# Fitting an Antibody Fv to a DUF3303 Domain-Containing Protein

The target is a DUF3303 domain-containing protein from Candidatus Lokiarchaeota.

Target sequence: MVKIMMVAKFPPHKLNELIKNYMSTDKPAYPDFLKKVEHWAAQVIDDKHKTYAVYECPDDKVLESMAALSKRFIYYASVEGYTFKMELLTEADAAIKYMLEK

Starting antibody Fv, with each chain numbered sequentially: VH: EVQLVQSGAEVKKPGESLKISCQAFGYTSILYRIEWIRQMPGQGLEWIGLILPVISYTNYNENFKGQATLSADKSSSTAYLQWSSLKASDTAMYFCARYEIDDLNDAIFVYWGQGTMVTVSS VL: DVVMTQTPLSLPVTPGEPASISCTSGQSLLMSNGISYLHWYLQKPGQSPKLLIYKTSNRASGVPDRFSGSGSGTDFTLKISRVEAEDVGVYFCSQFTFDSLTFGQGTKLEIK

Computed backbone of the complex, before any changes:
Amino acid sequence: MVKIMMVAKFPPHKLNELIKNYMSTDKPAYPDFLKKVEHWAAQVIDDKHKTYAVYECPDDKVLESMAALSKRFIYYASVEGYTFKMELLTEADAAIKYMLEK
Amino acid sequence: EVQLVQSGAEVKKPGESLKISCQAFGYTSILYRIEWIRQMPGQGLEWIGLILPVISYTNYNENFKGQATLSADKSSSTAYLQWSSLKASDTAMYFCARYEIDDLNDAIFVYWGQGTMVTVSS
Amino acid sequence: DVVMTQTPLSLPVTPGEPASISCTSGQSLLMSNGISYLHWYLQKPGQSPKLLIYKTSNRASGVPDRFSGSGSGTDFTLKISRVEAEDVGVYFCSQFTFDSLTFGQGTKLEIK
Repeated sequence: MVKIMMVAKFPPHKLNELIKNYMSTDKPAYPDFLKKVEHWAAQVIDDKHKTYAVYECPDDKVLESMAALSKRFIYYASVEGYTFKMELLTEADAAIKYMLEK
Repeated sequence: EVQLVQSGAEVKKPGESLKISCQAFGYTSILYRIEWIRQMPGQGLEWIGLILPVISYTNYNENFKGQATLSADKSSSTAYLQWSSLKASDTAMYFCARYEIDDLNDAIFVYWGQGTMVTVSS
Repeated sequence: DVVMTQTPLSLPVTPGEPASISCTSGQSLLMSNGISYLHWYLQKPGQSPKLLIYKTSNRASGVPDRFSGSGSGTDFTLKISRVEAEDVGVYFCSQFTFDSLTFGQGTKLEIK
């Protein structure tokens, strides 16, 4: 299983518009193998809301999952001032092991 | 496991107002919509309108604008349908239905209340 | 304001035989994401409607696999492969978009 983190920021006054898009029947669909396993929000110092969502997918579905997430979050980015980034996550012990291999 | 419980049956006279409640019990999402539907005796289902409580968004069937008013109390997970100046033709079973969207797979969970019978007679 | 039309309105069926109900929308229900938000409900006498099929072909939890939905755009079908006595009631199709909900007239399924 592979984890993908989506980090998004948006202006507080755009919250209602974003929620409408989030609940819209027109938003891009996710494939059935993509699962959201964490969803968190934090207030950021630059008058923006920030969210973190962690998704999980099978190892052989990473590219398809990244494409689906990109489509969905680009749809949200139609809201002015909304930005996002995507990060592939490796389990920490596995990452350390690779870094130490010669 | 979400259960919707509506307020009890009411007998009204023409010209009176109505307020019926729909309260959710069990695990609930904060991102949901409440649909209100009525069914006149022996008839099909007729949409009244919807509310998205988290943002106070409402949309009404054009035929019921000015008559129906939808509201919600998020803290008690309760939605309300108000109806002004009832007519005998407003005699119907009134249903609430709660739609929740599973963010992960966009699955739709739908829960119906038991209905509230409203009889309007002189 | 999407008009939903069901046929037939009355459907007498012999137990064990198949049944088919048609639903036609006045405009395409196919959204840009490739999904048609067309749902099927069963209302048994004295009960609230219950969801059978959502988004054209997905069975709701606890719905037997003898129920299936198909279609796209404007034309949709609910099929029951083998009708049982417990399937009696009124079947409604509905369109479900963000801003509205409309229903077909209903199809009364009866055992003959």

Every structure here is modelled, and every change in binding is a computer's score of a predicted interface, not a laboratory measurement.

## H:N105S

Problem: H:Asn105 sits in CDR-H3, the heavy chain's third binding loop. The swap N105S trades one small polar side chain for an even smaller one. Does the target notice?

Solution: Computed binding holds about level, so the parent stays as it is. In the model, neither H:Asn105 nor H:Ser105 keeps a steady contact with the target. A modest change of size, with polarity retained, probably has little to act on here.

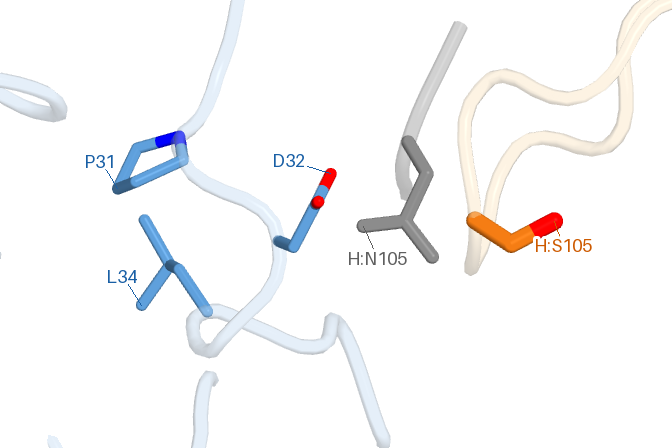
Close-up of H:N105S near target Pro31, Asp32 and Leu34, with the old side chain in gray, the new one in orange and target residues in blue. Dashes in these pictures mark polar contacts in a single prediction; the description keeps to bonds found in a majority of the models.

## H:L104F

Problem: One position earlier in CDR-H3 is H:Leu104, a greasy, flexible side chain. L104F puts a larger, aromatic ring in its place. Does the extra surface help?

Solution: The variant ranks about the same, and the parent is kept. H:Leu104 makes only slight contact with target Tyr30, Leu34 and Lys36, whereas H:Phe104 lies against Lys36, Val37, Glu38 and His39. Around it, H:Asp103 gains a salt bridge with target Lys27, and H:Asp106 a hydrogen bond to the backbone of Tyr30. On the light chain, the backbone of L:Phe96 picks up a hydrogen bond to target Thr25, while L:Asn33 loses its own to that residue's backbone. The list of contacts grows, yet the score doesn't follow, and the contacts don't say why.

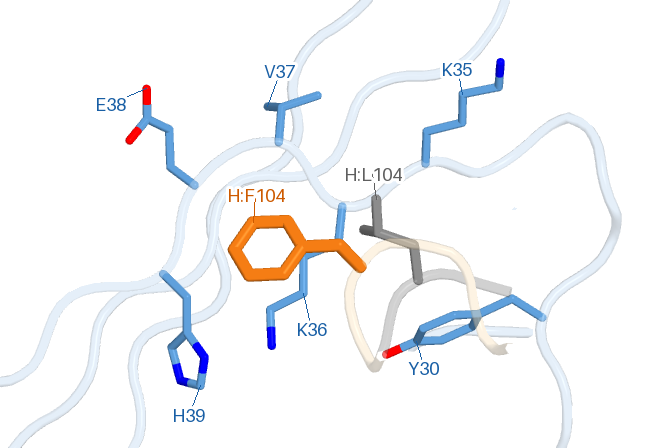
Close-up of H:L104F beside target Tyr30 and the stretch from Lys35 to His39.

## H:L52Q

Problem: H:Leu52 is a hydrophobic residue in CDR-H2. L52Q replaces it with glutamine, similar in length but polar. What does the interface make of that?

Solution: Computed binding goes up, and this variant becomes the new parent. That is surprising at first, because H:Leu52 packs against target Met23 and H:Gln52 only grazes it. H:Val54 also loses its packing on target Ile19. In exchange, H:Leu104 gains a backbone-to-backbone hydrogen bond with Lys36, and the side chain of H:Asp106 gains one to the backbone of Tyr30. A polar side chain may simply suit this spot better than a greasy one, though the contacts don't prove it.

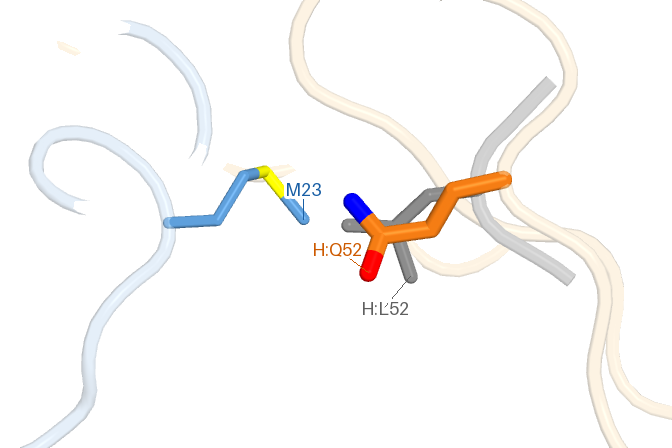
Close-up of H:L52Q and target Met23.

## H:Y32R

Problem: H:Tyr32 belongs to CDR-H1. Y32R removes its aromatic ring and brings in a long, positively charged side chain. Can arginine stand in for tyrosine?

Solution: The variant ranks far worse, and the parent carries on unchanged. H:Tyr32 makes only a light contact with target Met23, so the lost contact alone doesn't account for so large a drop. The model doesn't settle on a reliable placement for the arginine variant, which leaves no new contacts to read. One plausible reason is that a charge is a poor replacement for an aromatic ring beside a hydrophobic methionine.

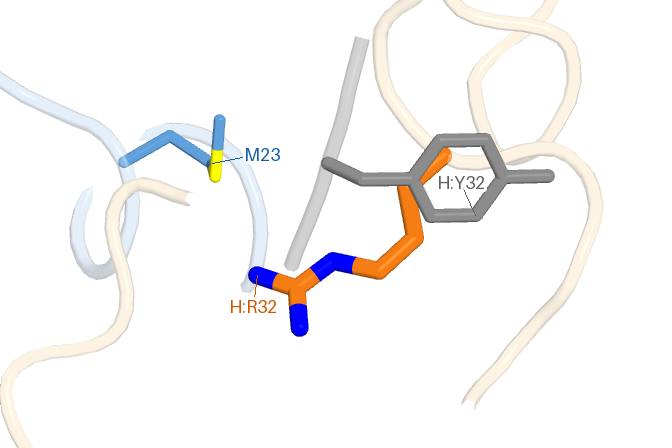
Close-up of H:Y32R near target Met23, with the variant laid onto the earlier design's pose.

## H:I101M

Problem: H:Ile101 is a branched hydrophobic residue in CDR-H3. I101M keeps the greasy character but makes the side chain longer and more flexible. Does the shape matter?

Solution: Predicted binding is about the same, and the parent remains. Both H:Ile101 and H:Met101 pack against target Met23. The backbone-to-backbone hydrogen bond between H:Leu104 and Lys36 disappears, with no clear cost in the score. The likely reading is that this position accepts either hydrophobic side chain.

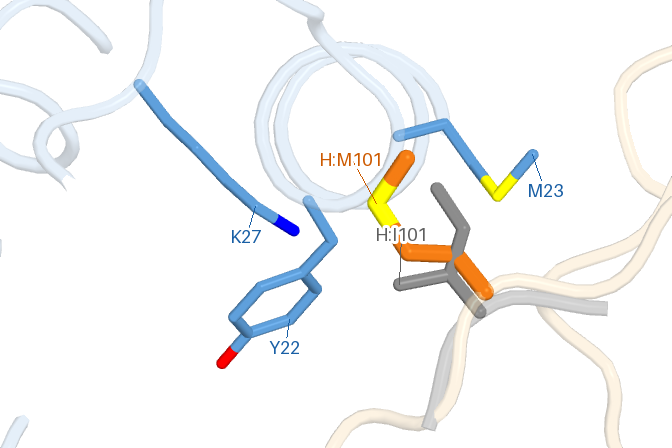
Close-up of H:I101M around target Tyr22, Met23 and Lys27.

## L:M31K

Problem: L:Met31 sits in CDR-L1, the light chain's first binding loop. M31K swaps an uncharged side chain for a positively charged one. Does a charge pay its way here?

Solution: Computed binding barely moves, so the parent is retained. L:Met31 packs on target Thr25. L:Lys31 keeps that contact and adds a salt bridge with target Asp26, a sensible pairing of opposite charges. Even so, the new pair brings no clear gain, perhaps because such an exposed attraction is worth little overall.

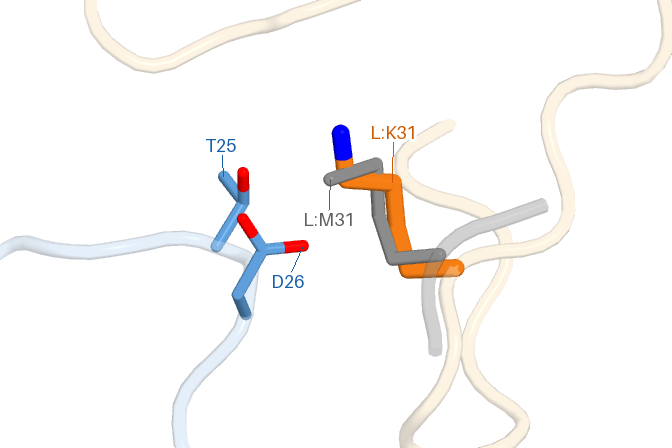
Close-up of L:M31K with target Thr25 and Asp26.

## L:T97Y

Problem: L:Thr97 is a small polar residue in CDR-L3. T97Y gives it a much larger aromatic side chain. Is there use for the extra reach?

Solution: The variant ranks worse, and the parent stays in place. L:Thr97 has a faint contact with target Thr25, and L:Tyr97 has no steady contact with the target at all. Losing so faint a touch hardly explains the result. The added bulk may fit poorly, but the contacts don't show where.

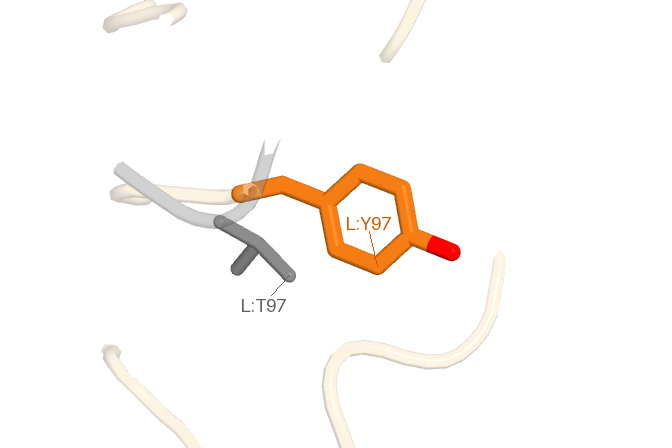
Close-up of L:T97Y, with no target residue close enough to be drawn.

## H:L31Y

Problem: H:Leu31, in CDR-H1, is a medium-sized hydrophobic residue. L31Y offers a broader aromatic ring that also carries a hydroxyl group. Which one suits the target?

Solution: Tyrosine ranks better, and the variant becomes the new parent. H:Leu31 packs on target Tyr22 and Met23. H:Tyr31 holds both and reaches Ile19 as well. H:Asp103 also comes to rest against His39, while the hydrogen bonds from H:Leu104 to Lys36 and from H:Asp106 to the backbone of Tyr30 drop out. The larger aromatic surface against hydrophobic neighbors probably outweighs those losses.

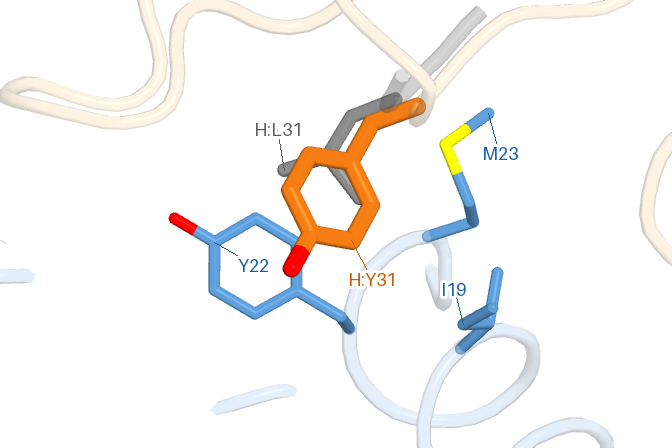
Close-up of H:L31Y with target Ile19, Tyr22 and Met23.

## H:I30F + H:L104F

Problem: Two swaps come together here. I30F changes an aliphatic side chain to an aromatic one in CDR-H1, and L104F does the same in CDR-H3, this time in a parent that carries H:Gln52 and H:Tyr31. What does the pair do?

Solution: Computed binding improves, and the double variant is the new parent. H:Ile30 packs on target Ile19, but H:Phe30 only brushes it. H:Leu104 packs on Lys36 alone, while H:Phe104 spreads over Lys36, Val37, Glu38 and His39. The packing of H:Asp103 on His39 is lost. The wider contact at H:104 is an appealing explanation, but L104F by itself left the starting design's rank about level. The gain therefore belongs to the pair in this parent, and neither swap can claim it.

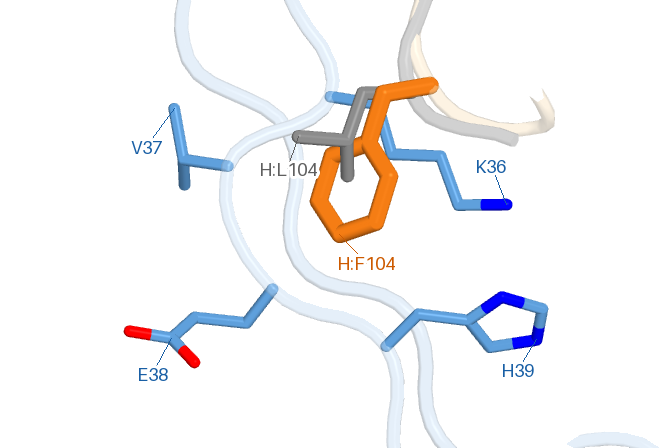
Close-up of H:L104F, one of the paired swaps, along target Lys36, Val37, Glu38 and His39.

## H:D102G + L:F96Y

Problem: This pair spans both chains. D102G strips a charged side chain from CDR-H3, and F96Y adds a hydroxyl group to an aromatic ring in CDR-L3. Does the interface depend on either feature?

Solution: The double variant ranks about the same, so the parent is kept. At H:102 the contact is a hydrogen bond from the backbone to target Tyr22, and glycine still makes it. L:Phe96 and L:Tyr96 both touch Thr25 only lightly. H:Asp103 regains its packing on His39, and L:Ser32 gains a hydrogen bond to Asp26, without a clear benefit. Retaining the main contacts fits the level result.

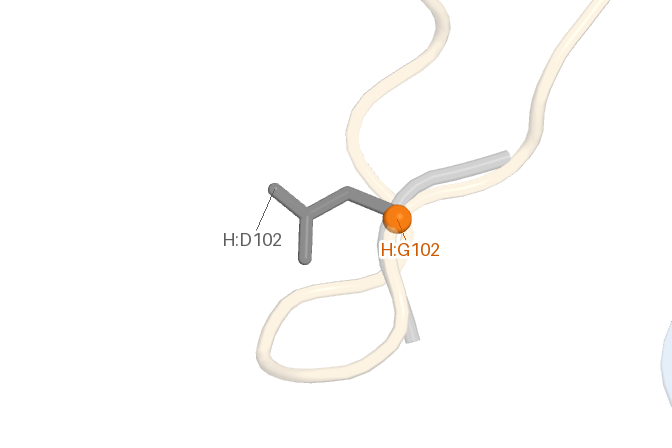
Close-up of H:D102G, one of the paired swaps, with no target residue close enough to be drawn.

## H:F104V

Problem: H:Phe104 is now the aromatic residue at this point in CDR-H3. F104V keeps it hydrophobic but cuts it down to a small, branched side chain. Is greasiness enough?

Solution: Computed binding goes down, and the parent holds its place. H:Phe104 covers target Lys36, Val37, Glu38 and His39, whereas H:Val104 only skims Tyr30 and Lys36. Valine is probably too small to cover the same strand.

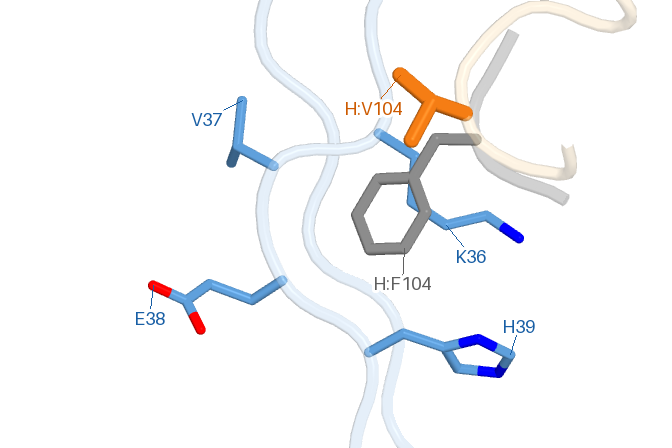
Close-up of H:F104V against target Lys36, Val37, Glu38 and His39.

## H:Y31S + H:D106E

Problem: Y31S replaces an aromatic residue in CDR-H1 with a small polar one. D106E, in CDR-H3, keeps the negative charge but lengthens the side chain. How does the pair fare?

Solution: The variant ranks far worse, and the parent is unchanged. H:Tyr31 packs on target Ile19 and Tyr22. H:Asp106 forms salt bridges with Lys27 and Arg72 and rests against Tyr30. The double variant has no dependable modelled placement, so its replacement contacts are unknown. Losing the tyrosine's aromatic surface may matter, but the two swaps aren't separated.

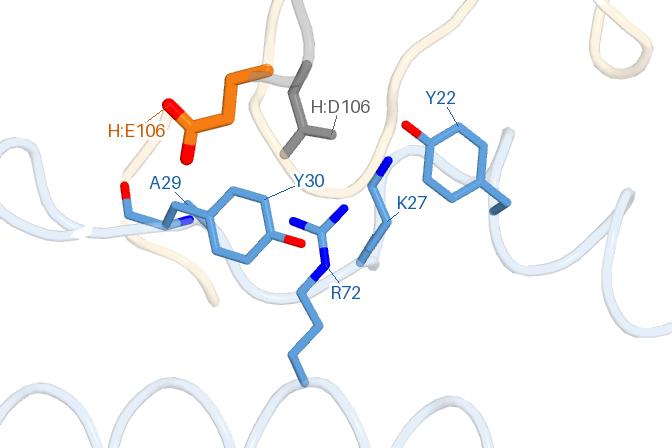
Close-up of H:D106E, one of the paired swaps, near target Tyr22, Lys27, Ala29, Tyr30 and Arg72, with the variant laid onto the earlier design's pose.

## H:Q52L

Problem: Q52L returns CDR-H2 to the leucine of the starting design, now among different neighbors. Does the hydrophobic residue fit this parent?

Solution: It ranks far worse, and glutamine stays. H:Leu52 does pack on target Met23, which H:Gln52 barely meets. H:Tyr57 also gains packing on Lys20, and H:Asp103 gains salt bridges with Lys27 and Arg72. Against that, H:Tyr31 loses Ile19, and H:Asp103 loses its hydrogen bonds to Lys36 and His39. Together with L52Q, this suggests that a polar residue suits the position, even though leucine makes the fuller local contact.

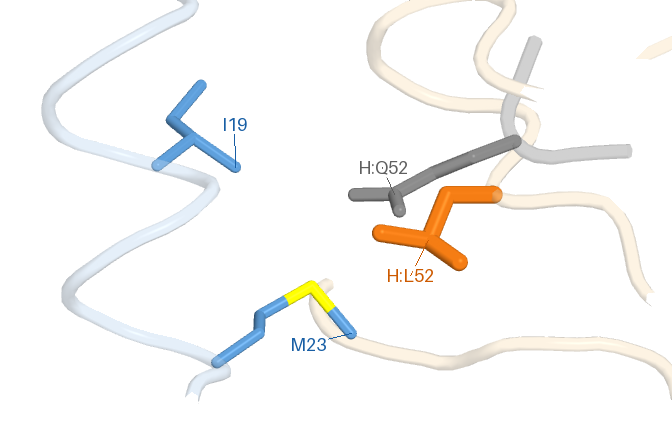
Close-up of H:Q52L with target Ile19 and Met23.

## H:D102G

Problem: Here D102G stands alone, taking the charged side chain off CDR-H3 with no change to the light chain. Is that side chain needed?

Solution: The rank is about the same, and the parent remains. The backbone hydrogen bond to target Tyr22 survives, and H:Asp103 again packs on His39. Since glycine has no side chain to offer, the backbone is probably what counts at this position.

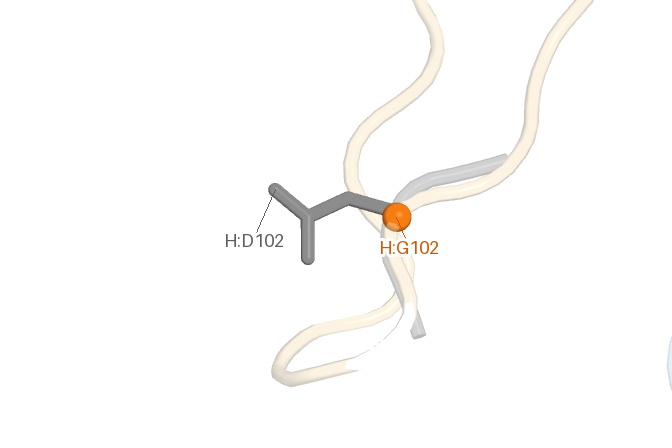
Close-up of H:D102G alone, with no target residue close enough to be drawn.

## L:F96Y

Problem: F96Y, also on its own, adds a polar hydroxyl group to the ring in CDR-L3. Does it find a partner?

Solution: Computed binding is level once more, and the parent stands. Both L:Phe96 and L:Tyr96 make only a faint contact with target Thr25. With the ring kept and so little contact at stake, a small effect is unsurprising.

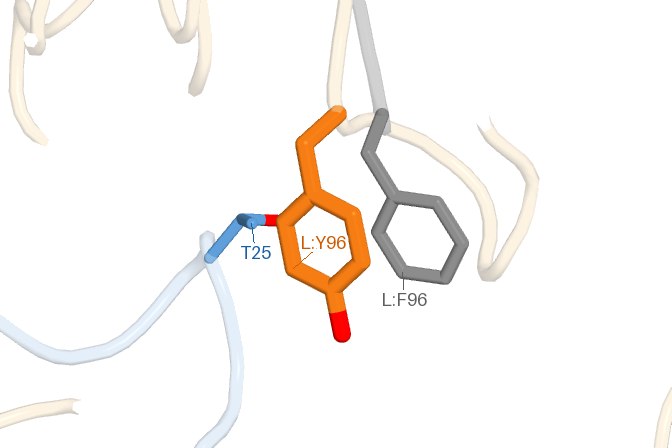
Close-up of L:F96Y near target Thr25.

## The best design

The best-ranked design is the H:I30F + H:L104F variant, which also carries H:L52Q and H:L31Y. It ranks far better than the starting design, with moderate confidence in its predicted interface.

Final antibody Fv: VH: EVQLVQSGAEVKKPGESLKISCQAFGYTSFYYRIEWIRQMPGQGLEWIGLIQPVISYTNYNENFKGQATLSADKSSSTAYLQWSSLKASDTAMYFCARYEIDDFNDAIFVYWGQGTMVTVSS VL: DVVMTQTPLSLPVTPGEPASISCTSGQSLLMSNGISYLHWYLQKPGQSPKLLIYKTSNRASGVPDRFSGSGSGTDFTLKISRVEAEDVGVYFCSQFTFDSLTFGQGTKLEIK

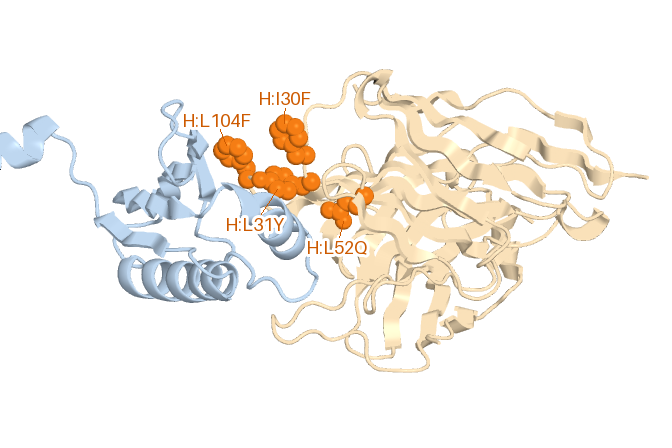
The whole final complex, with the target in pale blue, the binder in pale orange and the side chains that differ from the start as orange spheres.

## What this target wants from a binder

The predictions favor a broad aromatic side chain at H:31, against target Ile19, Tyr22 and Met23. Tyrosine ranks better than leucine there; serine appears only in a failed pairing with D106E, so its own cost is unknown. Tyrosine is also the better choice over arginine at H:32.

At H:52 they favor polar glutamine over leucine, in both directions of the swap. More packing on Met23 isn't a reliable guide at this position.

At H:104, phenylalanine covers Lys36 through His39 and outranks valine in the final design. Its advantage over leucine is less certain, being level alone and better only alongside I30F.

Other positions look forgiving. H:101 takes isoleucine or methionine, H:102 works through its backbone, and H:105, L:31 and L:96 tolerate the swaps tried. L:97 is better left as threonine than enlarged to tyrosine.

Some modelled contacts are worth keeping although no swap tests them alone: H:Ile55 on Asn16, Ile19 and Lys20; acidic H:Asp106 facing Lys27 and Arg72; and L:Asn33 and L:Tyr37, which hydrogen-bond to the target's backbone around Thr25.